# Designing an antibody Fv against sulfiredoxin

The binder covers a surface of sulfiredoxin where strands, loops and a short helix place hydrophobic side chains beside acidic ones and exposed backbone. Structures and outcomes are computed, not measured, with each mutation's effect inferred from a modelled interface.

Target: MGLRAGGALGRAGADRGAREGPGPGGGAQGGSIHSGCIAAVHNVPMSVLIRPLPSVLDPAKVQSLVDTIRENPDSVPPIDVLWIKGAQGGDYFYSFGGCHRYAAYQQLQRETIPAKLVQSTISDLRVYLGSSTPDLQ

Starting design: VH: QVQLVQSGAEVKKPGASVKVSCKAFGYTFTDYYIHWVRQAPGQGLEWVGWIYPYDGNTRYAQKFQGRVTMTRDTSISTAYMELSRLRSDDTAVYYCARPPPGTPKNELAYWGQGTMVTVSS VL: DIQMTQSPSSVSASVGDRVTIACQASQSIISFLNWYQQRPGKAPQLLIYKASILASGVPSRFSGSGSGTDFTLTINSLQPEDFATYYCQQGFSTPITFGGGTKLEIK

Predicted complex (target, then binder):
């Protein structure tokens, strides 16, 4: 993601985001605020994901996930991704949880990552980024 | 105010290497991906790859894999692209480019002036 | 890899005309489609991103539309400075890829 990483890393809102979800089983947090909605799983291109908050990674956990993705990919839960429409209709795909899964797919240089897309709003994004929330178009 | 300034033109023989630099001004260098895109004379645009200066992570187009190396020096806000084992069809203008503020990373809003690399015997 | 097919390869037009340039992706790219203008001897400049959003400082006579695989750049009321080459580019997945270009020439 060409715009994302630099801006997000320097922002005051970087420490405001929820922690990355629980290790490989972080799905519980993805369902909490929209219990009445059904989110579909998609293979989302890594290049369109926006992860603006820093991650604290355990290298052993990343390597364990790398091995699992190679051998039994269906046992790795999809990450949660917020799908947001900007003011002029632009599509934005934000991810806050699943840092070890993301890092594992990145290390494997995969083109896509399994993700549960959750239709979300700029207000939902402000929960994570606060005053650092960009004006999305 | 955002500016990308590239090194000057290069003339190389086949089999040599070239290293093109791209110095960034007017923004925090580590905040944005740097893409490299080339254009052969009279031809269209071709993506070479990107580097993320914060961590040095790279991605290359498959046709350049094994011949291109992208690096950066954060102390002088400069990205580099080195292309080895040059062939005559590597003759092109090489551009560095940076995304606009916000997201996503594959929109190229700011471009360097280009560096002509000529490969001839 | 996602292939971008751009048409026409060239078009002749007069100042004041309306011109339409088409771009087709080999698979859906949602709306991750960008348009660039390149004047002779210059670097490309971003015109439109996410299919329809004008980049900063771009005149309103430029517009973009489309989603999925089919996209259009429209230039209303051509000005002398608009005679250039135009490229589409998908930003959906790596490797990022460009259309072959459309050269807009003065009639």

Numbering runs sequentially along each chain, not by an antibody scheme. Binder residues are marked heavy or light; all others are the target's.

1. What does heavy P104N do, replacing a CDR-H3 proline that makes no lasting target contact? Result: The design is predicted to bind better and becomes the running best. Heavy Asn104 only grazes Val48, Ile50 and Tyr92, but the binder shifts and light Ile30 meets Phe93. The benefit may come from freeing the loop's backbone.

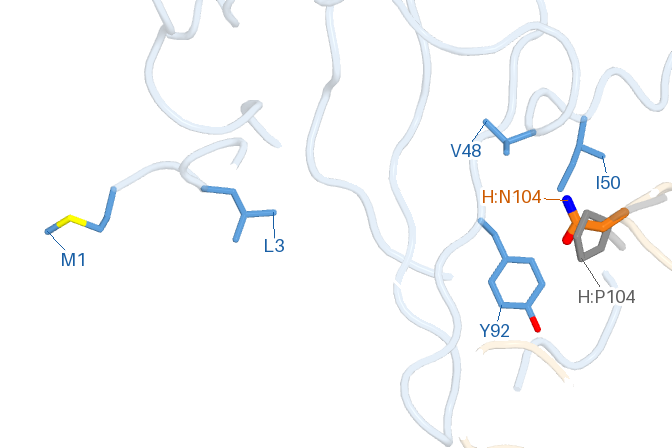
Heavy P104N near target Val48, Ile50 and Tyr92, with the old side chain gray, the new one orange and target residues blue. Each close-up shows one of several predicted models, with close polar atoms joined by dashes; the discussion ignores those that don't recur across predictions.

2. Heavy Arg59 hydrogen-bonds to the Gln109 backbone and forms a salt bridge with Glu111, while heavy Gly102 has no regular partner. What follows from heavy R59H + G102N? Result: A predicted gain, and both are carried forward. As the binder moves, heavy His59 lets go and heavy Asn102 rests against Pro134. That packing may outweigh the lost bonds, though neither mutation is tested alone.

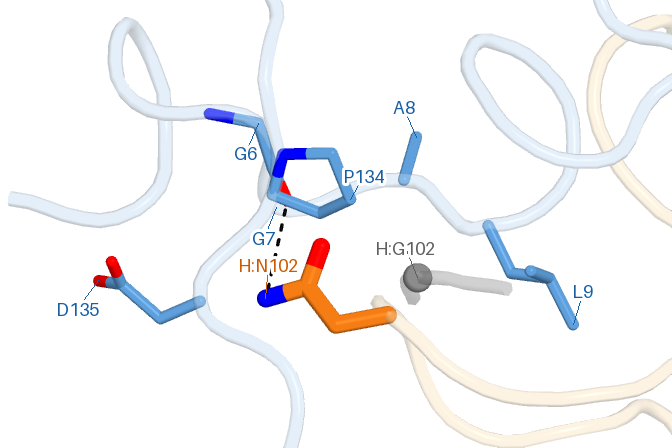
Heavy G102N near target Pro134 and Asp135, with the old binder laid onto the new pose.

3. Heavy His59 is unengaged, heavy Thr103 brushes Leu9 and Tyr92, and light Thr94 brushes Ser47 and Glu111. How does heavy H59R + heavy T103H + light T94Y fare? Result: It is predicted to stabilize the complex and becomes the running best. In a shifted pose, heavy His103 lies against target Ile50, Pro52, Tyr94 and Pro134, hydrogen-bonding to the tyrosine. Light Tyr94 covers Met46 and Ser47, and heavy Arg59 bonds to the Gln109 and Arg110 backbone. The rings plausibly fill space the threonines leave open, but the credit cannot be divided.

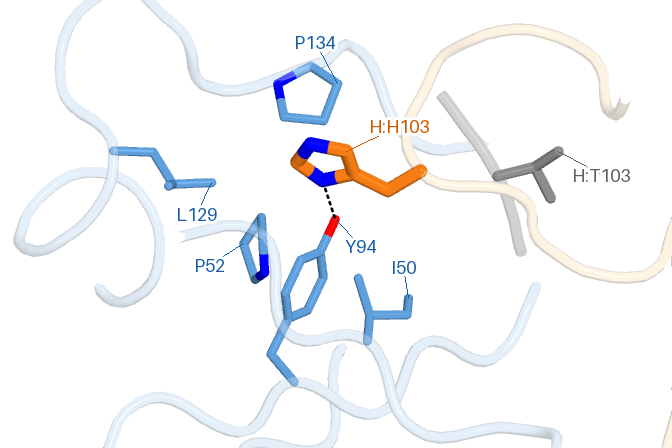
Heavy T103H near target Ile50, Pro52, Tyr94 and Pro134, with the old binder laid onto the new pose.

4. Light Phe32 sits against Val48, Asp91 and Phe93, and light Tyr94 against Met46 and Ser47. What happens with light F32W + Y94R? Result: A large predicted loss. The binder cannot be placed reliably, so crowding by tryptophan and lost tyrosine packing are only guesses.

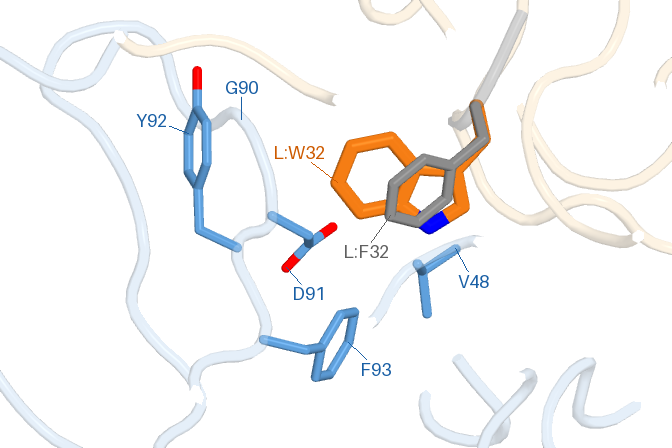
Light F32W near target Val48, Asp91 and Phe93, with the variant laid onto the earlier pose.

5. What does light F32L alone do at that same patch? Result: Predicted binding is about unchanged, and the running best stays. Light Leu32 only skims Val48 and Asp91, but light Ile30 picks up Phe93 and heavy Asn104 bonds to Tyr92, perhaps compensating.

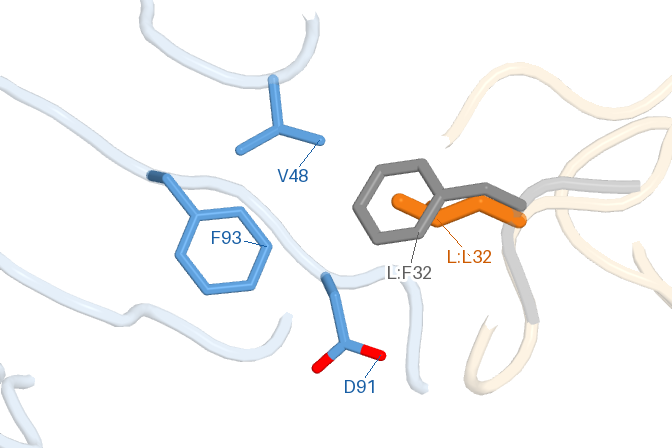
Light F32L beside target Val48, Asp91 and Phe93.

6. Heavy Asn57 hydrogen-bonds to Gln106, heavy Lys105 bonds to the Met46 and Leu49 backbone, and light Tyr49, in the framework, grazes Tyr92 and Gln137. What comes of heavy N57S + heavy K105V + light Y49K? Result: The variant is predicted to bind far worse, and its position is uncertain. Valine cannot donate lysine's side-chain hydrogen bonds and serine has less reach than asparagine, so either could contribute.

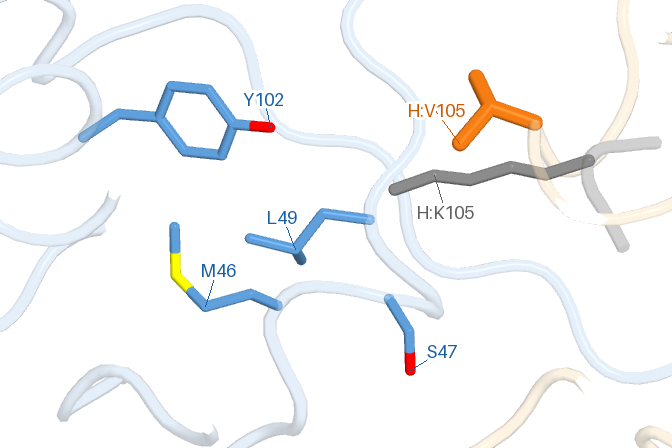
Heavy K105V with target Met46, Ser47 and Leu49.

7. Light Leu54, in CDR-L2, has no lasting contact, while light Tyr94 covers Met46 and Ser47. How does light L54R + Y94L compare? Result: It is predicted to destabilize the complex. Light Arg54 finds no partner, light Leu94 keeps only Ser47, and heavy Asn57 and heavy Arg59 lose their hydrogen bonds. The tyrosine may help seat both chains.

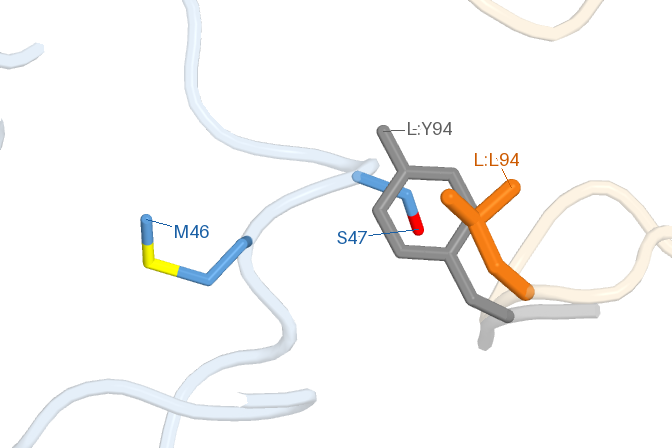
Light Y94L beside target Met46 and Ser47.

8. Heavy Arg59 bonds to the backbone of Gln109 and Arg110, heavy Asn106 to that of Ser47, and light Tyr94 lies over Met46 and Ser47. What does heavy R59G + heavy N106D + light Y94N do? Result: Predicted binding falls sharply. Heavy Gly59 and light Asn94 disengage, heavy Asp106 merely brushes Ser47, and heavy His103 loses target Ile50 and Tyr94 as the binder shifts. Removing several supports together probably unseats CDR-H3.

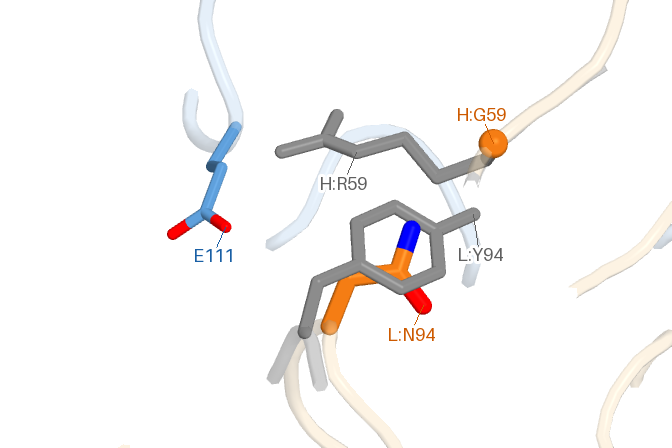
Heavy R59G + light Y94N near target Glu111, with the old binder laid onto the new pose.

9. Light Lys50, in CDR-L2, lies along Gly90 and Tyr92 and hydrogen-bonds to the Asp91 backbone. What is the effect of light K50F? Result: A predicted loss. The ring touches the same residues without making the bond, and heavy His103 loses Pro52. This spot beside an acidic residue seems to prefer a positively charged donor to packing alone.

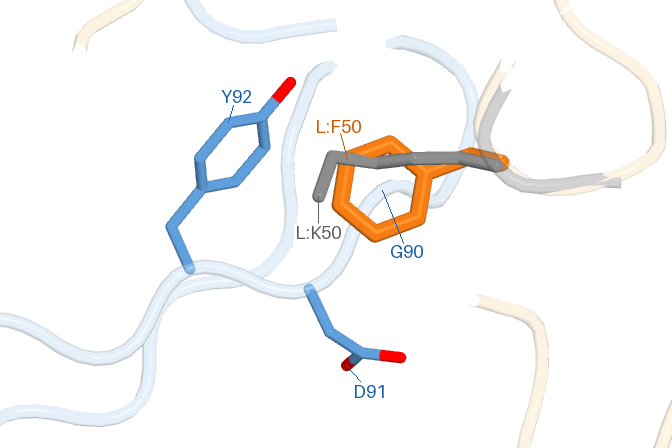
Light K50F beside target Gly90, Asp91 and Tyr92.

10. Light Ile29 grazes Ala8, and light Ser93 bonds through its own backbone to Ser47. Where does light I29L + S93Y lead? Result: To little predicted change, so neither is kept. Light Leu29 still grazes Ala8. Light Tyr93 retains the Ser47 bond, touches Pro45 and bonds to the Ala8 backbone. The added contacts leave the flat outcome unexplained.

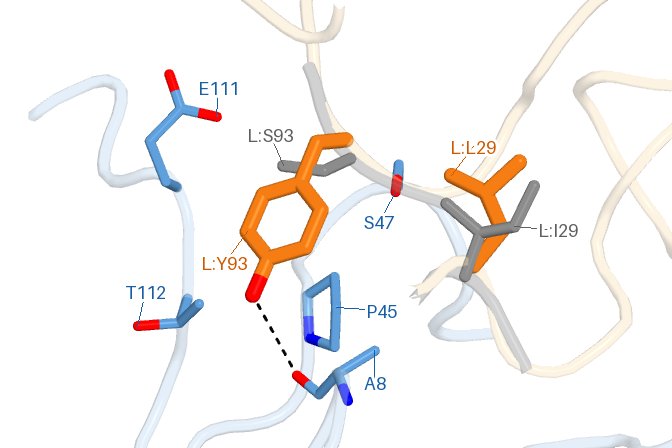
Light I29L + S93Y with target Ala8, Pro45 and Ser47.

11. Heavy Asn102 touches Pro134, light Ile30 touches Ala8, and light Tyr94 covers Met46 and Ser47. What about heavy N102G + light I30L + light Y94T? Result: The design is predicted to bind worse. Light Leu30 reaches Ala5, Ala8, Asp91 and Phe93, but heavy Gly102 releases Pro134, and light Thr94 trades packing for a hydrogen bond to Glu111. The reversions probably cost more than any new contact returns.

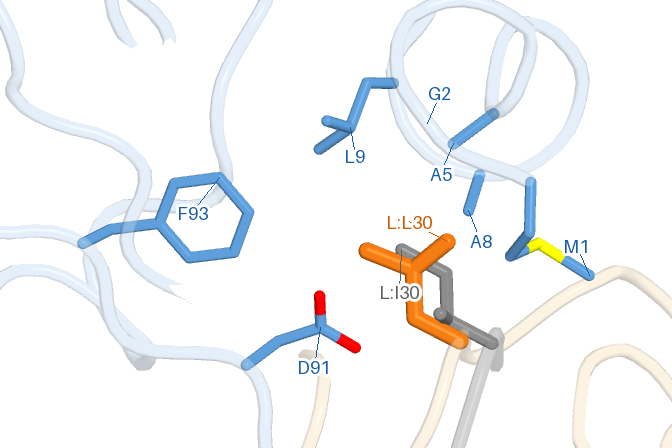
Light I30L among target Ala5, Ala8, Asp91 and Phe93.

12. Light Lys50 engages Gly90, Asp91 and Tyr92, while light Gly91 skims Ser47 and Val48. How does light K50R + G91K fare? Result: It is predicted to destabilize the complex greatly. Light Arg50 keeps the Asp91 backbone bond but loses Gly90, and light Lys91 bonds through its backbone to Ser47. Elsewhere, light Phe32 loses Asp91 and heavy Asn57 its bond to Gln106. Extra bulk at either site may disturb the fit.

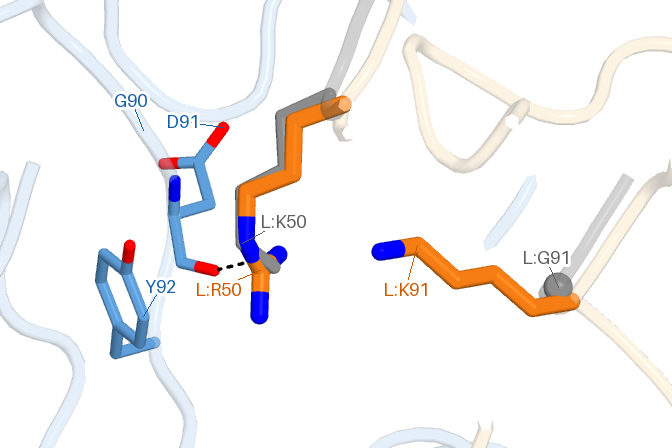
Light K50R + G91K with target Gly90, Asp91 and Tyr92.

13. Heavy Tyr54, in CDR-H2, leans on target Pro54. What does heavy Y54A do? Result: Predicted binding holds about level, and the running best stays. Alanine loses the contact, which suggests it contributes little.

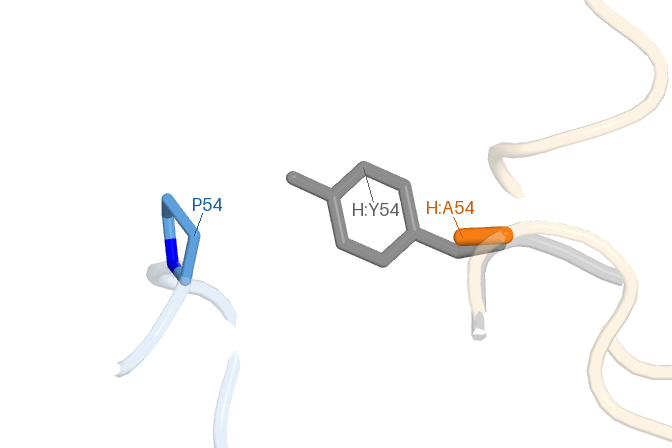
Heavy Y54A beside target Pro54.

14. Heavy Asn102 meets Pro134, light Ile53 meets Gln88 and Gln137, and light Tyr94 meets Met46 and Ser47. What follows from heavy N102G + light I53T + light Y94T? Result: A large predicted loss, with no dependable structure to explain it. Trial 11 shares both reversions and suffers less, so light Ile53 may matter, or light I30L may cushion that earlier loss.

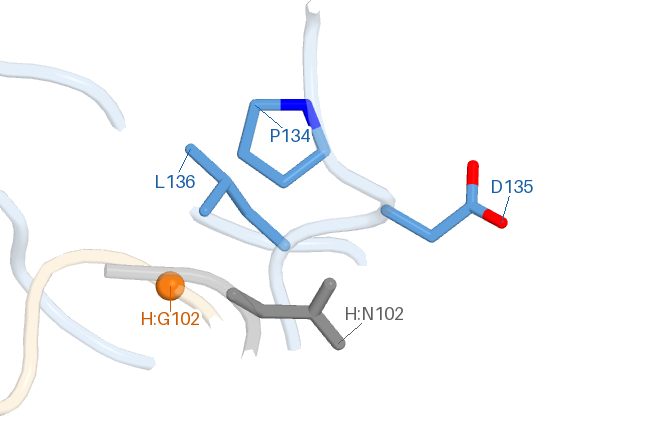
Heavy N102G near target Pro134, Asp135 and Leu136, with the variant laid onto the earlier pose.

The best design comes from trial 3 and carries heavy G102N + T103H + P104N with light T94Y. Its interface is modelled confidently, and it is predicted to bind far better than the start.

Final design: VH: QVQLVQSGAEVKKPGASVKVSCKAFGYTFTDYYIHWVRQAPGQGLEWVGWIYPYDGNTRYAQKFQGRVTMTRDTSISTAYMELSRLRSDDTAVYYCARPPPNHNKNELAYWGQGTMVTVSS VL: DIQMTQSPSSVSASVGDRVTIACQASQSIISFLNWYQQRPGKAPQLLIYKASILASGVPSRFSGSGSGTDFTLTINSLQPEDFATYYCQQGFSYPITFGGGTKLEIK

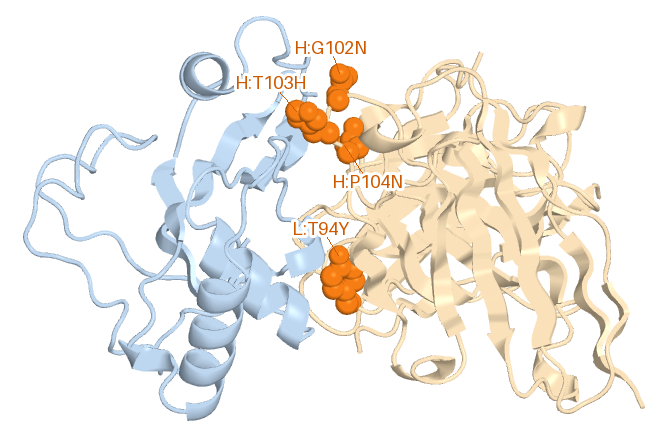
The final complex, with the target pale blue, the binder pale orange and side chains that differ from the start as orange spheres.

The predictions favor a binder that combines ring packing with hydrogen bonds to sulfiredoxin's backbone. In CDR-H3, that means heavy Asn102 against Pro134, a polar ring such as heavy His103 among target Ile50, Pro52 and Tyr94, and asparagine over proline at heavy 104. They also favor light Tyr94 covering Met46 and Ser47: every replacement comes with a predicted loss, though always alongside other mutations. Long, positively charged donors reach the target's backbone from light Lys50, heavy Lys105 and heavy Arg59, with only light Lys50 tested alone.

Heavy 54 tolerates alanine and light 32 tolerates leucine. The predictions argue against phenylalanine at light 50, enlarging light 50 and light 91 together, and removing several hydrogen-bonding side chains at once.